# Reading a binder interface on a nitrogen fixation protein

A cysteine sits in a short helix of our target, a nitrogen fixation protein from Pelagibaculum spongiae, just ahead of a loop carrying a proline and a leucine. A 65-residue minibinder meets this surface with an N-terminal loop and two helices.

Here is the target: MKANKVKIAISSLNGQIVTGQPGRCPKFIVFTVENRKIMSEKIIELTEDQLLSVAEQDQPHPLDGVSVLIASGVGEGFVAKMAKREIKALATSLTGPRIAAQCYLSDTLPLKAARKSKSK

Here is the starting binder: SIYEAFEGYTEKEFIKLIAENIRNAIKMMKESEEPEEYEQALRNLGRALRMFLEYKKEKEEEENQ

The predicted pose of the binder on its target:
């Protein structure tokens, strides 16, 4: 079962804190997790063509293999777009990338509701 | 266990995290404009309280060893 291996992506513009707008974010911290423990982390930088808001769905992507993406805010459109990639997109009020991943793994991550895509 | 995910955290840091999560959940409740937001804030509060209760249970078990 692949359930024991998880990759968690954190949108992080400066590589230090959880940031928003993950569709336009060029930098992600990716944690590789086994048995609910973080085994490694690395920075993945995206080119303009690889930004999640514009990347073509059926092409290889640097974030392939990620099962969950955590940002400081997400819109409903982004959530739906990530679901097509089998990525669960979550928003949190936590600012620490590692602690956000740790809270996700223990089912204690405080979540924010996705922003509605249209209200006008 | 909750400890498996939080390797490297001190007791003081863990308590501070719980307190921050409680405060943020209450803030979200006060600022909610939609039932879905309010329901999420309640779930967040429950998550933070569970962190605290599990912490206390583990501390009591350590004291009884």
């Amino acid at each position: 079962m692949k359930a024991n291996k998880v990759k968690i992506a954190i949108s992080s513009l400066n590589g230090q804190i959880v940031t928003g707008q993950p569709g336009r974010c060029p930098k992600f911290i990716v944690f590789t997790v086994e048995n609910r423990k973080i085994m490694s982390e690395k920075i993945i930088e995206l080119t303009e063509d690889q930004l999640l808001s514009v990347a073509e769905q059926d092409q290889p992507h640097p974030l392939d293999g990620v099962s969950v993406l955590i940002a400081s805010g997400v819109g409903e459109g982004f959530v739906a777009k990530m679901a097509k990639r089998e990525i669960k997109a979550l928003a949190t009020s936590l600012t620490g990338p590692r602690i956000a991943a740790q809270c996700y793994l223990s089912d204690t991550l405080p979540l924010k509701a996705a922003r509605k895509s249209k209200s006008k | 266990s909750i400890y498996e995910a939080f390797e490297g955290y001190t007791e003081k840091e863990f308590i501070k995290l719980i307190a921050e999560n409680i405060r943020n959940a209450i803030k979200m409740m006060k600022e909610s404009e939609e039932p879905e937001e309010y329901e999420q804030a309640l779930r967040n509060l429950g998550r933070a309280l569970r962190m605290f209760l599990e912490y206390k249970k583990e501390k009591e078990e350590e004291e009884n060893q």

Every structure and binding effect we discuss comes from computation, and none has been measured. Each design is made from the best design so far and compared with it, and mutations always refer to the binder.

## Along the target's helix and loop

Is F6E with Q40M likely to harm binding? The binder's F6 rests on target I99, Q102 and C103, and its Q40 on target L111. Yes, the predicted harm is large. No reliable complex emerges. A carboxylate may suit that mostly nonpolar patch poorly, though Q40M could share the blame.

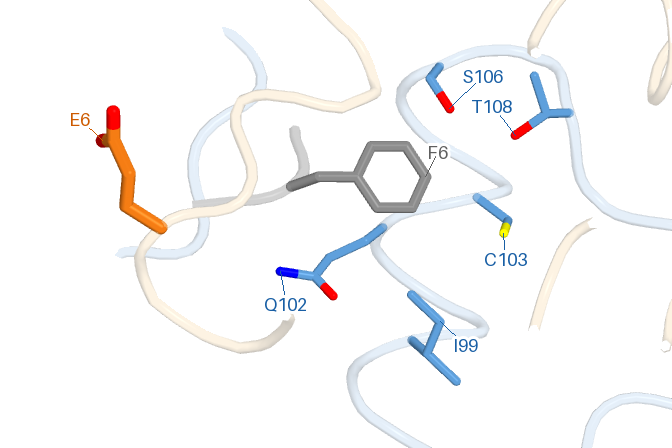
F6E overlaid on the earlier pose near I99, Q102 and C103, with the old side chain gray, the new one orange and target residues blue. The close-ups each come from a single predicted structure, whose polar contacts are dashed; only those that persist from model to model count as bonds in the text.

How does predicted affinity change with N21M, N24F and M51L? N21 touches target P110, N24 grazes S93, and M51 meets T108. It rises, and we keep all three. M21 adds target L94, F24 lies against S93 and K112, and L51 adds C103, although F6 loses Q102 and C103. More nonpolar contact plausibly helps, but we cannot divide the credit.

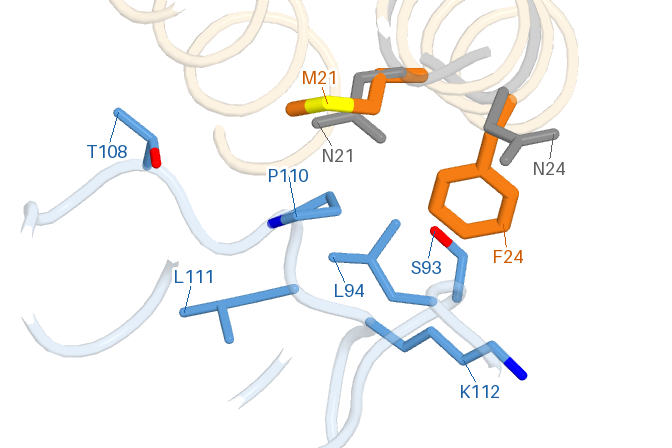
N21M and N24F beside target S93, L94, P110 and K112.

Do Y9F and N44E improve or worsen predicted binding? Y9 touches target I99, while N44 contacts P110 and L111 and hydrogen-bonds to the L111 backbone. They worsen it greatly, leaving no trustworthy placement. Glutamate is longer than asparagine and cannot donate a hydrogen bond, which may matter, as may the lost tyrosine hydroxyl.

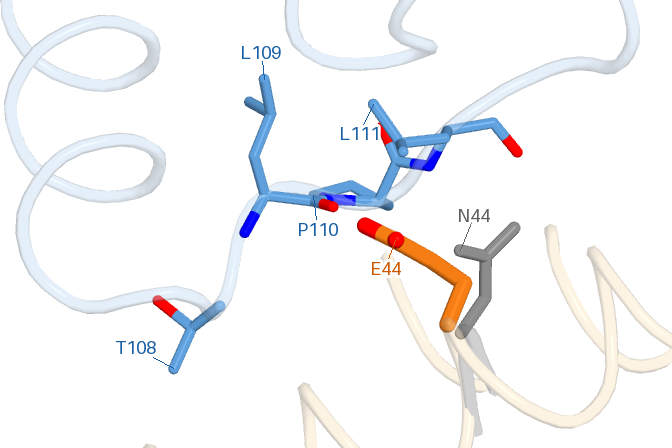
N44E overlaid on the earlier pose near target P110 and L111.

Are F6Q, F24Q and L51Q likely to do damage? F6 now touches target I99, F24 meets S93 and K112, and L51 meets C103 and T108. Yes, predicted binding is far poorer, and the binder finds no convincing seat. Polar amides probably replace too much greasy surface at once.

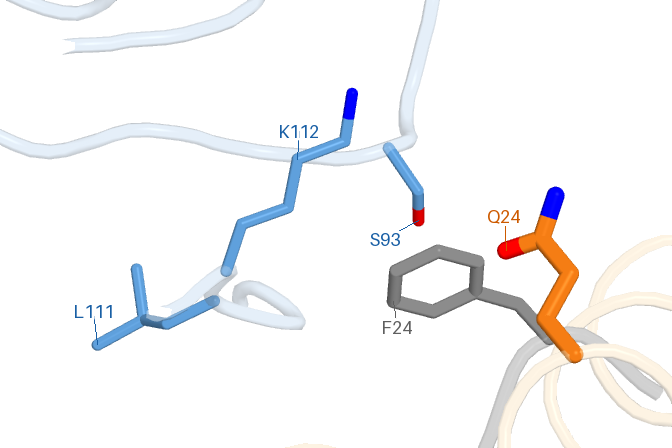
F24Q overlaid on the earlier pose near target S93 and K112.

What happens to predicted affinity with E37Y and L51I? E37 only brushes target A113, and L51 lies against C103 and T108. It falls steeply, with no dependable complex. Isoleucine branches close to the backbone and may fit the helix badly, or the tyrosine may crowd the edge.

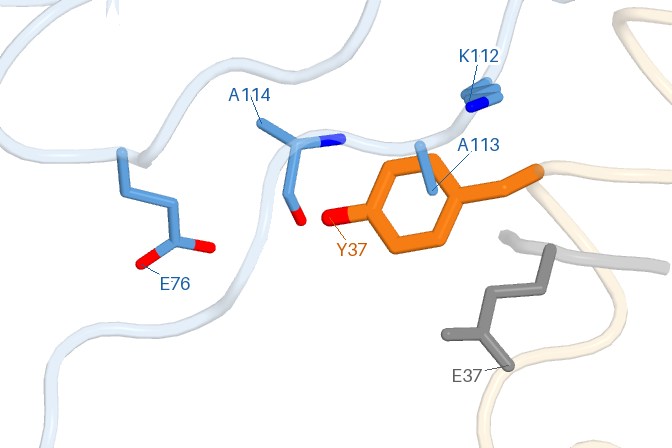
E37Y overlaid on the earlier pose near target K112 and A113.

## The edges of the interface

Can you tell whether M28L helps or hurts, given that M28 leans on target K112? It hurts predicted binding. L28 merely grazes L111, and the binder's N44 loses its side-chain contact with L111. Methionine's longer, flexible chain seems better able to reach the lysine.

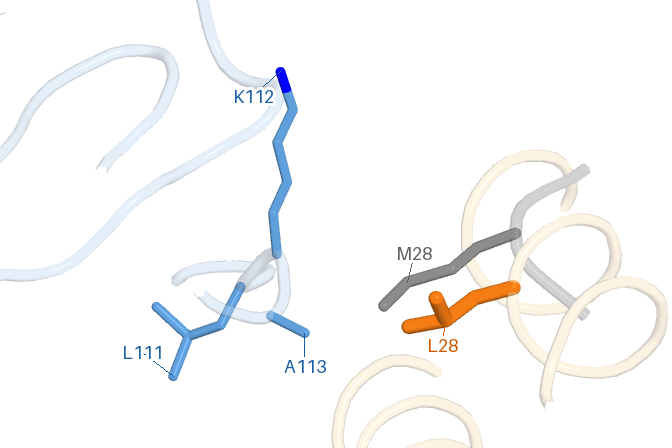
M28L beside target L111 and K112.

Is F6R likely to be harmful, replacing the ring that touches target I99? No, it is likely neutral, and we stay with F6. R6 only skims I99 and Q102, but the binder's E7 gains a salt bridge with target R98 and its L17 contacts I99. These gains may offset the loss, so the ring looks replaceable in this setting.

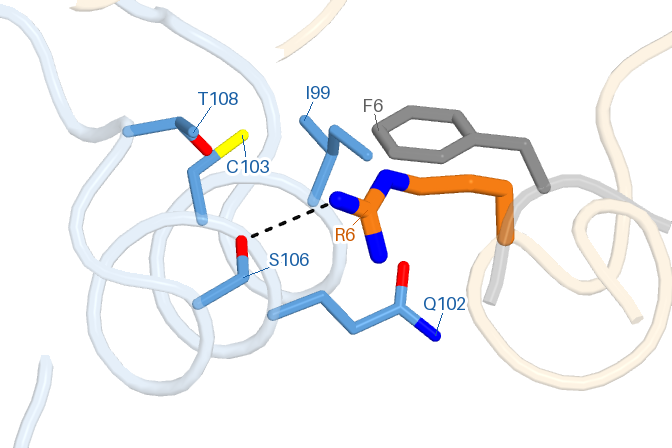
F6R beside target I99, Q102 and C103.

How does predicted affinity respond to Q40V, R47N and L51Y? Q40 touches target L111 and L51 touches C103 and T108, while R47 lies along T108 and L111 and hydrogen-bonds to the L109 backbone. It drops sharply, and no credible complex forms. Shortening two side chains while enlarging a third may spoil helix 2's fit.

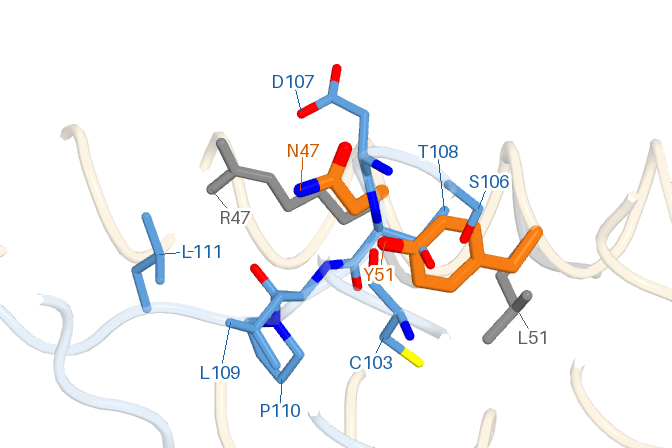
R47N and L51Y overlaid on the earlier pose near target C103, T108, L109 and L111.

Does A5I strengthen or weaken predicted binding, where the small alanine touches only target Q102? It strengthens it, and we carry it forward. I5 reaches R36, Q102, L105 and S106, and its backbone hydrogen-bonds to Q102. The binder's F6 regains Q102 and C103, and E7 forms a salt bridge with target K37. The larger side chain apparently fills unused space and settles the loop.

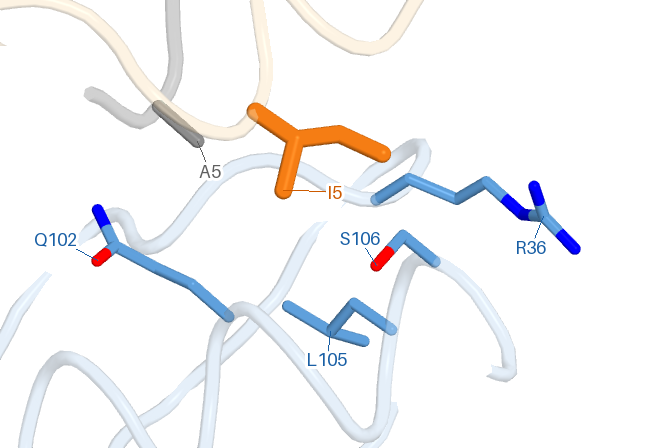
A5I beside target R36, Q102, L105 and S106.

## Facing the proline and the isoleucine

Are M21N, M28R and N44S likely to harm binding? M21 touches target T108 and P110, M28 touches K112, and N44 holds P110 and L111, including its backbone hydrogen bond. Yes, heavily, since the prediction yields no reliable arrangement. Arginine may repel K112 and serine may fall short of L111, but neither is tested alone.

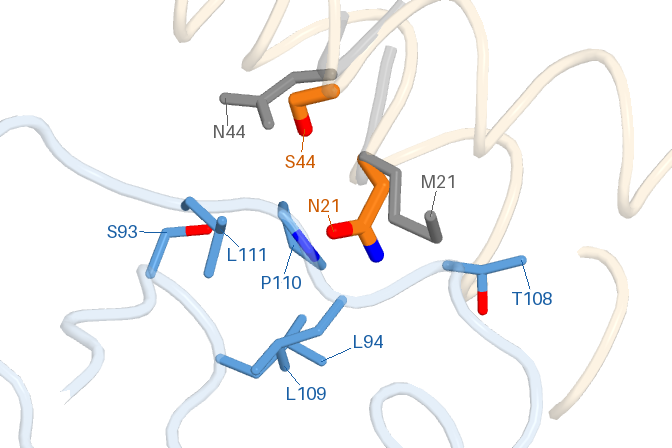
M21N and N44S overlaid on the earlier pose near target T108, P110 and L111.

Where does predicted affinity go with E37W and R47Q? E37 is barely in reach of target A113, whereas R47 contacts T108, L111 and the L109 backbone. It goes far down, with no well-defined complex. Glutamine lacks arginine's reach and charge, though a bulky ring at position 37 is again a suspect.

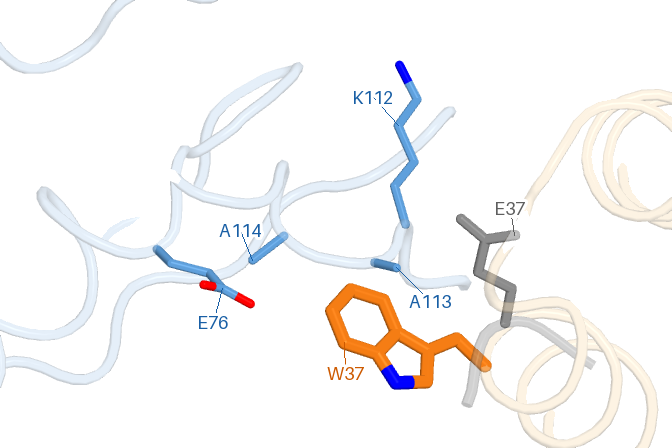
E37W overlaid on the earlier pose near target K112 and A113.

Are Y9V and R23E better or worse for predicted binding? Y9 touches target I99, and R23 has no lasting target contact. They are far better, and both stay. V9 still meets I99, and E23 remains out of contact. The binder's F6 adds S106 and its L17 adds L94 and C103, while R47 loses its hydrogen bond to L109. A smaller residue at 9 may let its neighbours sit closer, but the charge reversal could also contribute.

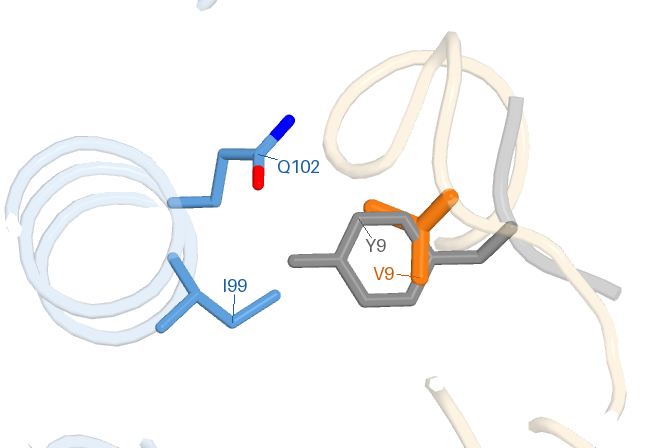
Y9V beside target I99 and Q102.

Should we expect harm from I15L, M21N and S32A? Of these, only M21 steadily touches the target, at T108 and P110. No, predicted binding improves, and we keep the set. N21 retains P110, while L15 and A32 make no steady contact. The binder's I2 meets S106, M28 meets K112, and R47 recovers its bond to L109. The mutated residues' contacts do not explain the gain, but methionine at 21 is evidently dispensable.

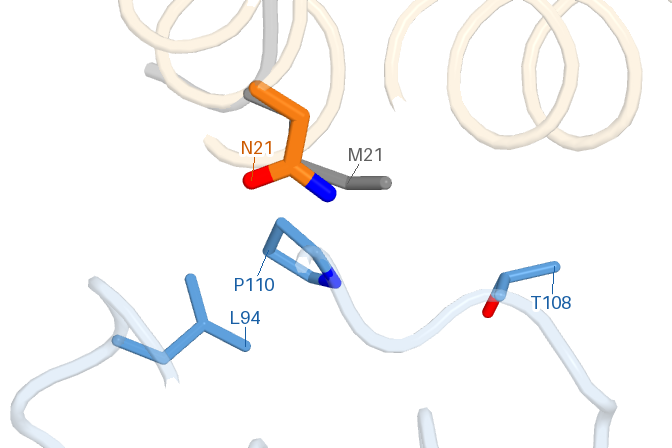
M21N beside target L94, T108 and P110.

## The binder's helices and N-terminal loop

How does predicted affinity move with E34D, R47Y and L51S? E34 touches target K116, R47 contacts T108, L111 and the L109 backbone, and L51 touches T108. It falls a long way, and the binder has no secure placement. Losing both the arginine and the leucine may strip the cover from T108, and aspartate may miss K116.

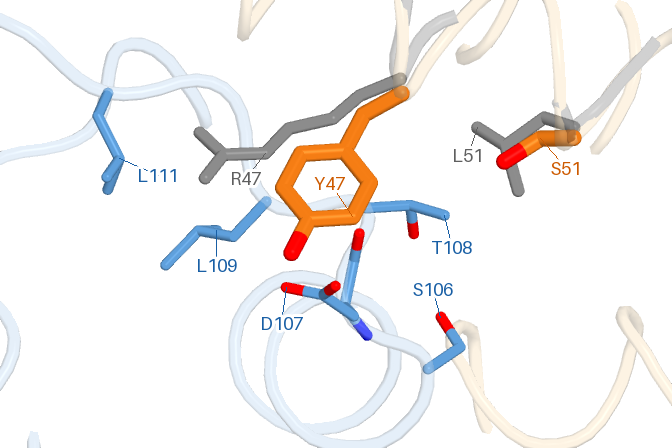
R47Y and L51S overlaid on the earlier pose near target T108, L109 and L111.

Do I2S and I5A help or hinder predicted binding? I2 rests on target S106, and I5 on R36, Q102, L105 and S106. They hinder it. S2 has no lasting contact, and A5 keeps only the backbone hydrogen bond to Q102. Together with the earlier A5I result, this suggests that side-chain bulk matters at position 5.

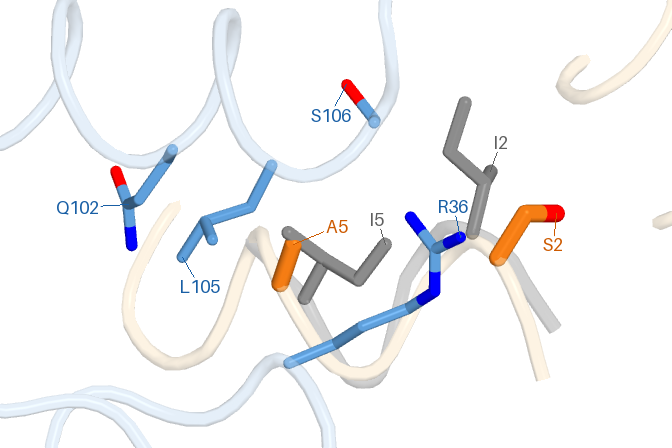
I5A and I2S beside target R36, Q102, L105 and S106.

Are F6V, L17A and E37D likely to be damaging? F6 covers target I99, Q102, C103 and S106, L17 covers L94, I99 and C103, and E37 grazes A113. Yes, very much so, as no believable complex is predicted. Shrinking both nonpolar residues probably leaves a hollow over I99 and C103.

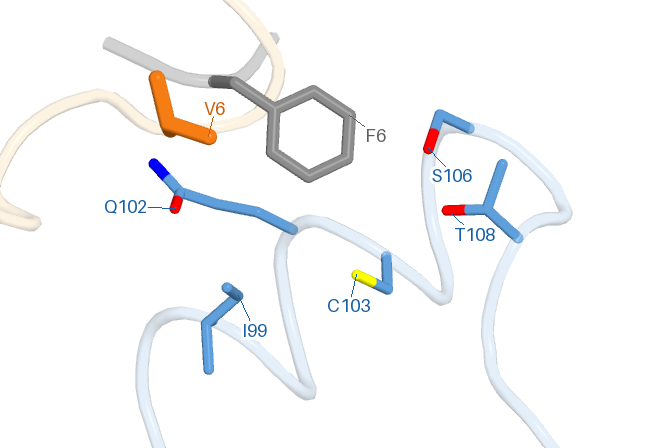
F6V beside target I99, Q102, C103 and S106.

What do F24T, Q40W and L51Y do to predicted affinity? F24 meets target S93 and K112, Q40 meets L111, and L51 meets T108. It plunges, leaving the binder's position uncertain. One ring disappears from helix 1 while two arrive on helix 2, so either a gap or crowding could be responsible.

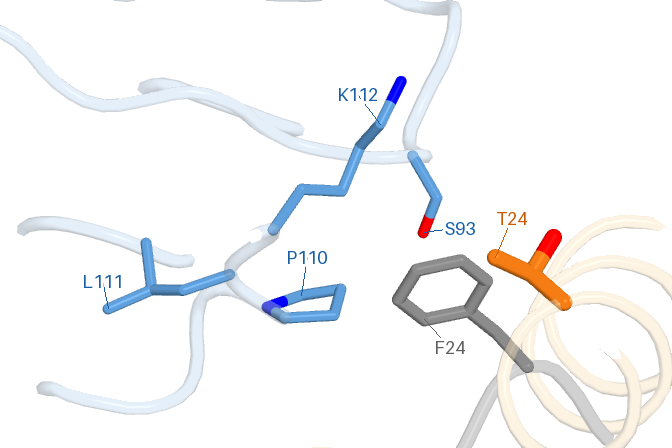
F24T beside target S93 and K112.

Will V9G, E34V and N44T improve or worsen predicted binding? V9 now just brushes target I99 and Q102, E34 touches K116, and N44 contacts P110 and the L111 backbone. They worsen it greatly, with no dependable complex. Threonine may miss the hydrogen bond, glycine may loosen the loop, and valine removes a charge near the lysine.

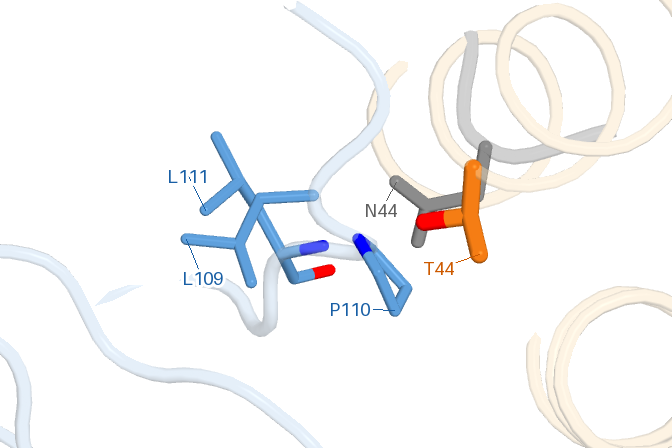
N44T overlaid on the earlier pose near target P110 and L111.

Is F24L likely to harm binding, given that the ring spans target S93 and K112? Yes, it is likely harmful. L24 keeps only S93. The binder's M28 loses K112 and I2 loses S106, although R50 gains a salt bridge with D107. Being nonpolar seems insufficient here, and the ring's breadth probably counts.

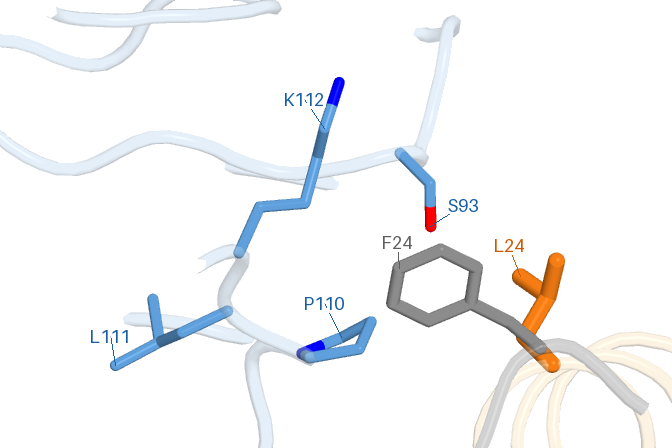
F24L beside target S93 and K112.

## What the target asks of a binder

The best design overall is the one that adds I15L, M21N and S32A. It differs from the start by A5I, Y9V, I15L, R23E, N24F, S32A and M51L, and it is predicted to bind far better, with a confidently modelled interface.

Here is its sequence: SIYEIFEGVTEKEFLKLIAENIEFAIKMMKEAEEPEEYEQALRNLGRALRLFLEYKKEKEEEENQ

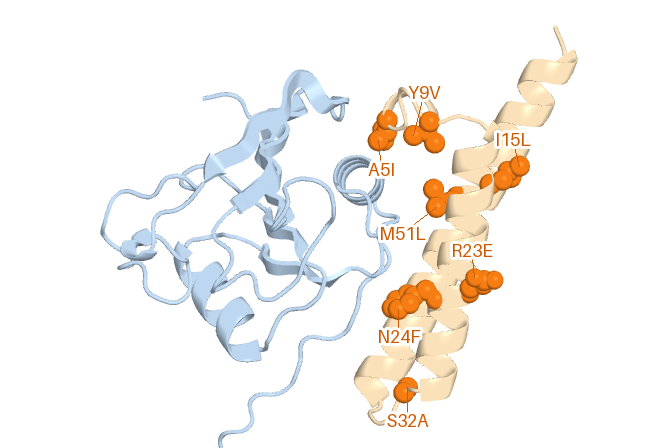
The final complex, with the target pale blue, the binder pale orange and side chains that differ from the start as orange spheres.

Around the target's helix, the predictions favor nonpolar cover: isoleucine at binder position 5 against R36, Q102, L105 and S106, with F6 and L17 over I99 and C103. Arginine is tolerated at 6 in an earlier design, and the benefit of valine at 9 cannot be separated from R23E.

Along the target's loop, they favor phenylalanine at 24 and methionine at 28 beside K112, and leucine does worse at both. They also favor keeping L51 against T108, and N44 and R47 as hydrogen-bonding partners for the backbone of L111 and L109.

Avoid shrinking positions 5 and 24, or stripping several nonpolar contacts together. Every design that replaces Q40, N44, R47, L51 or E37 fares far worse in prediction, but each carries other mutations too, so treat these positions with caution without assuming that each is essential.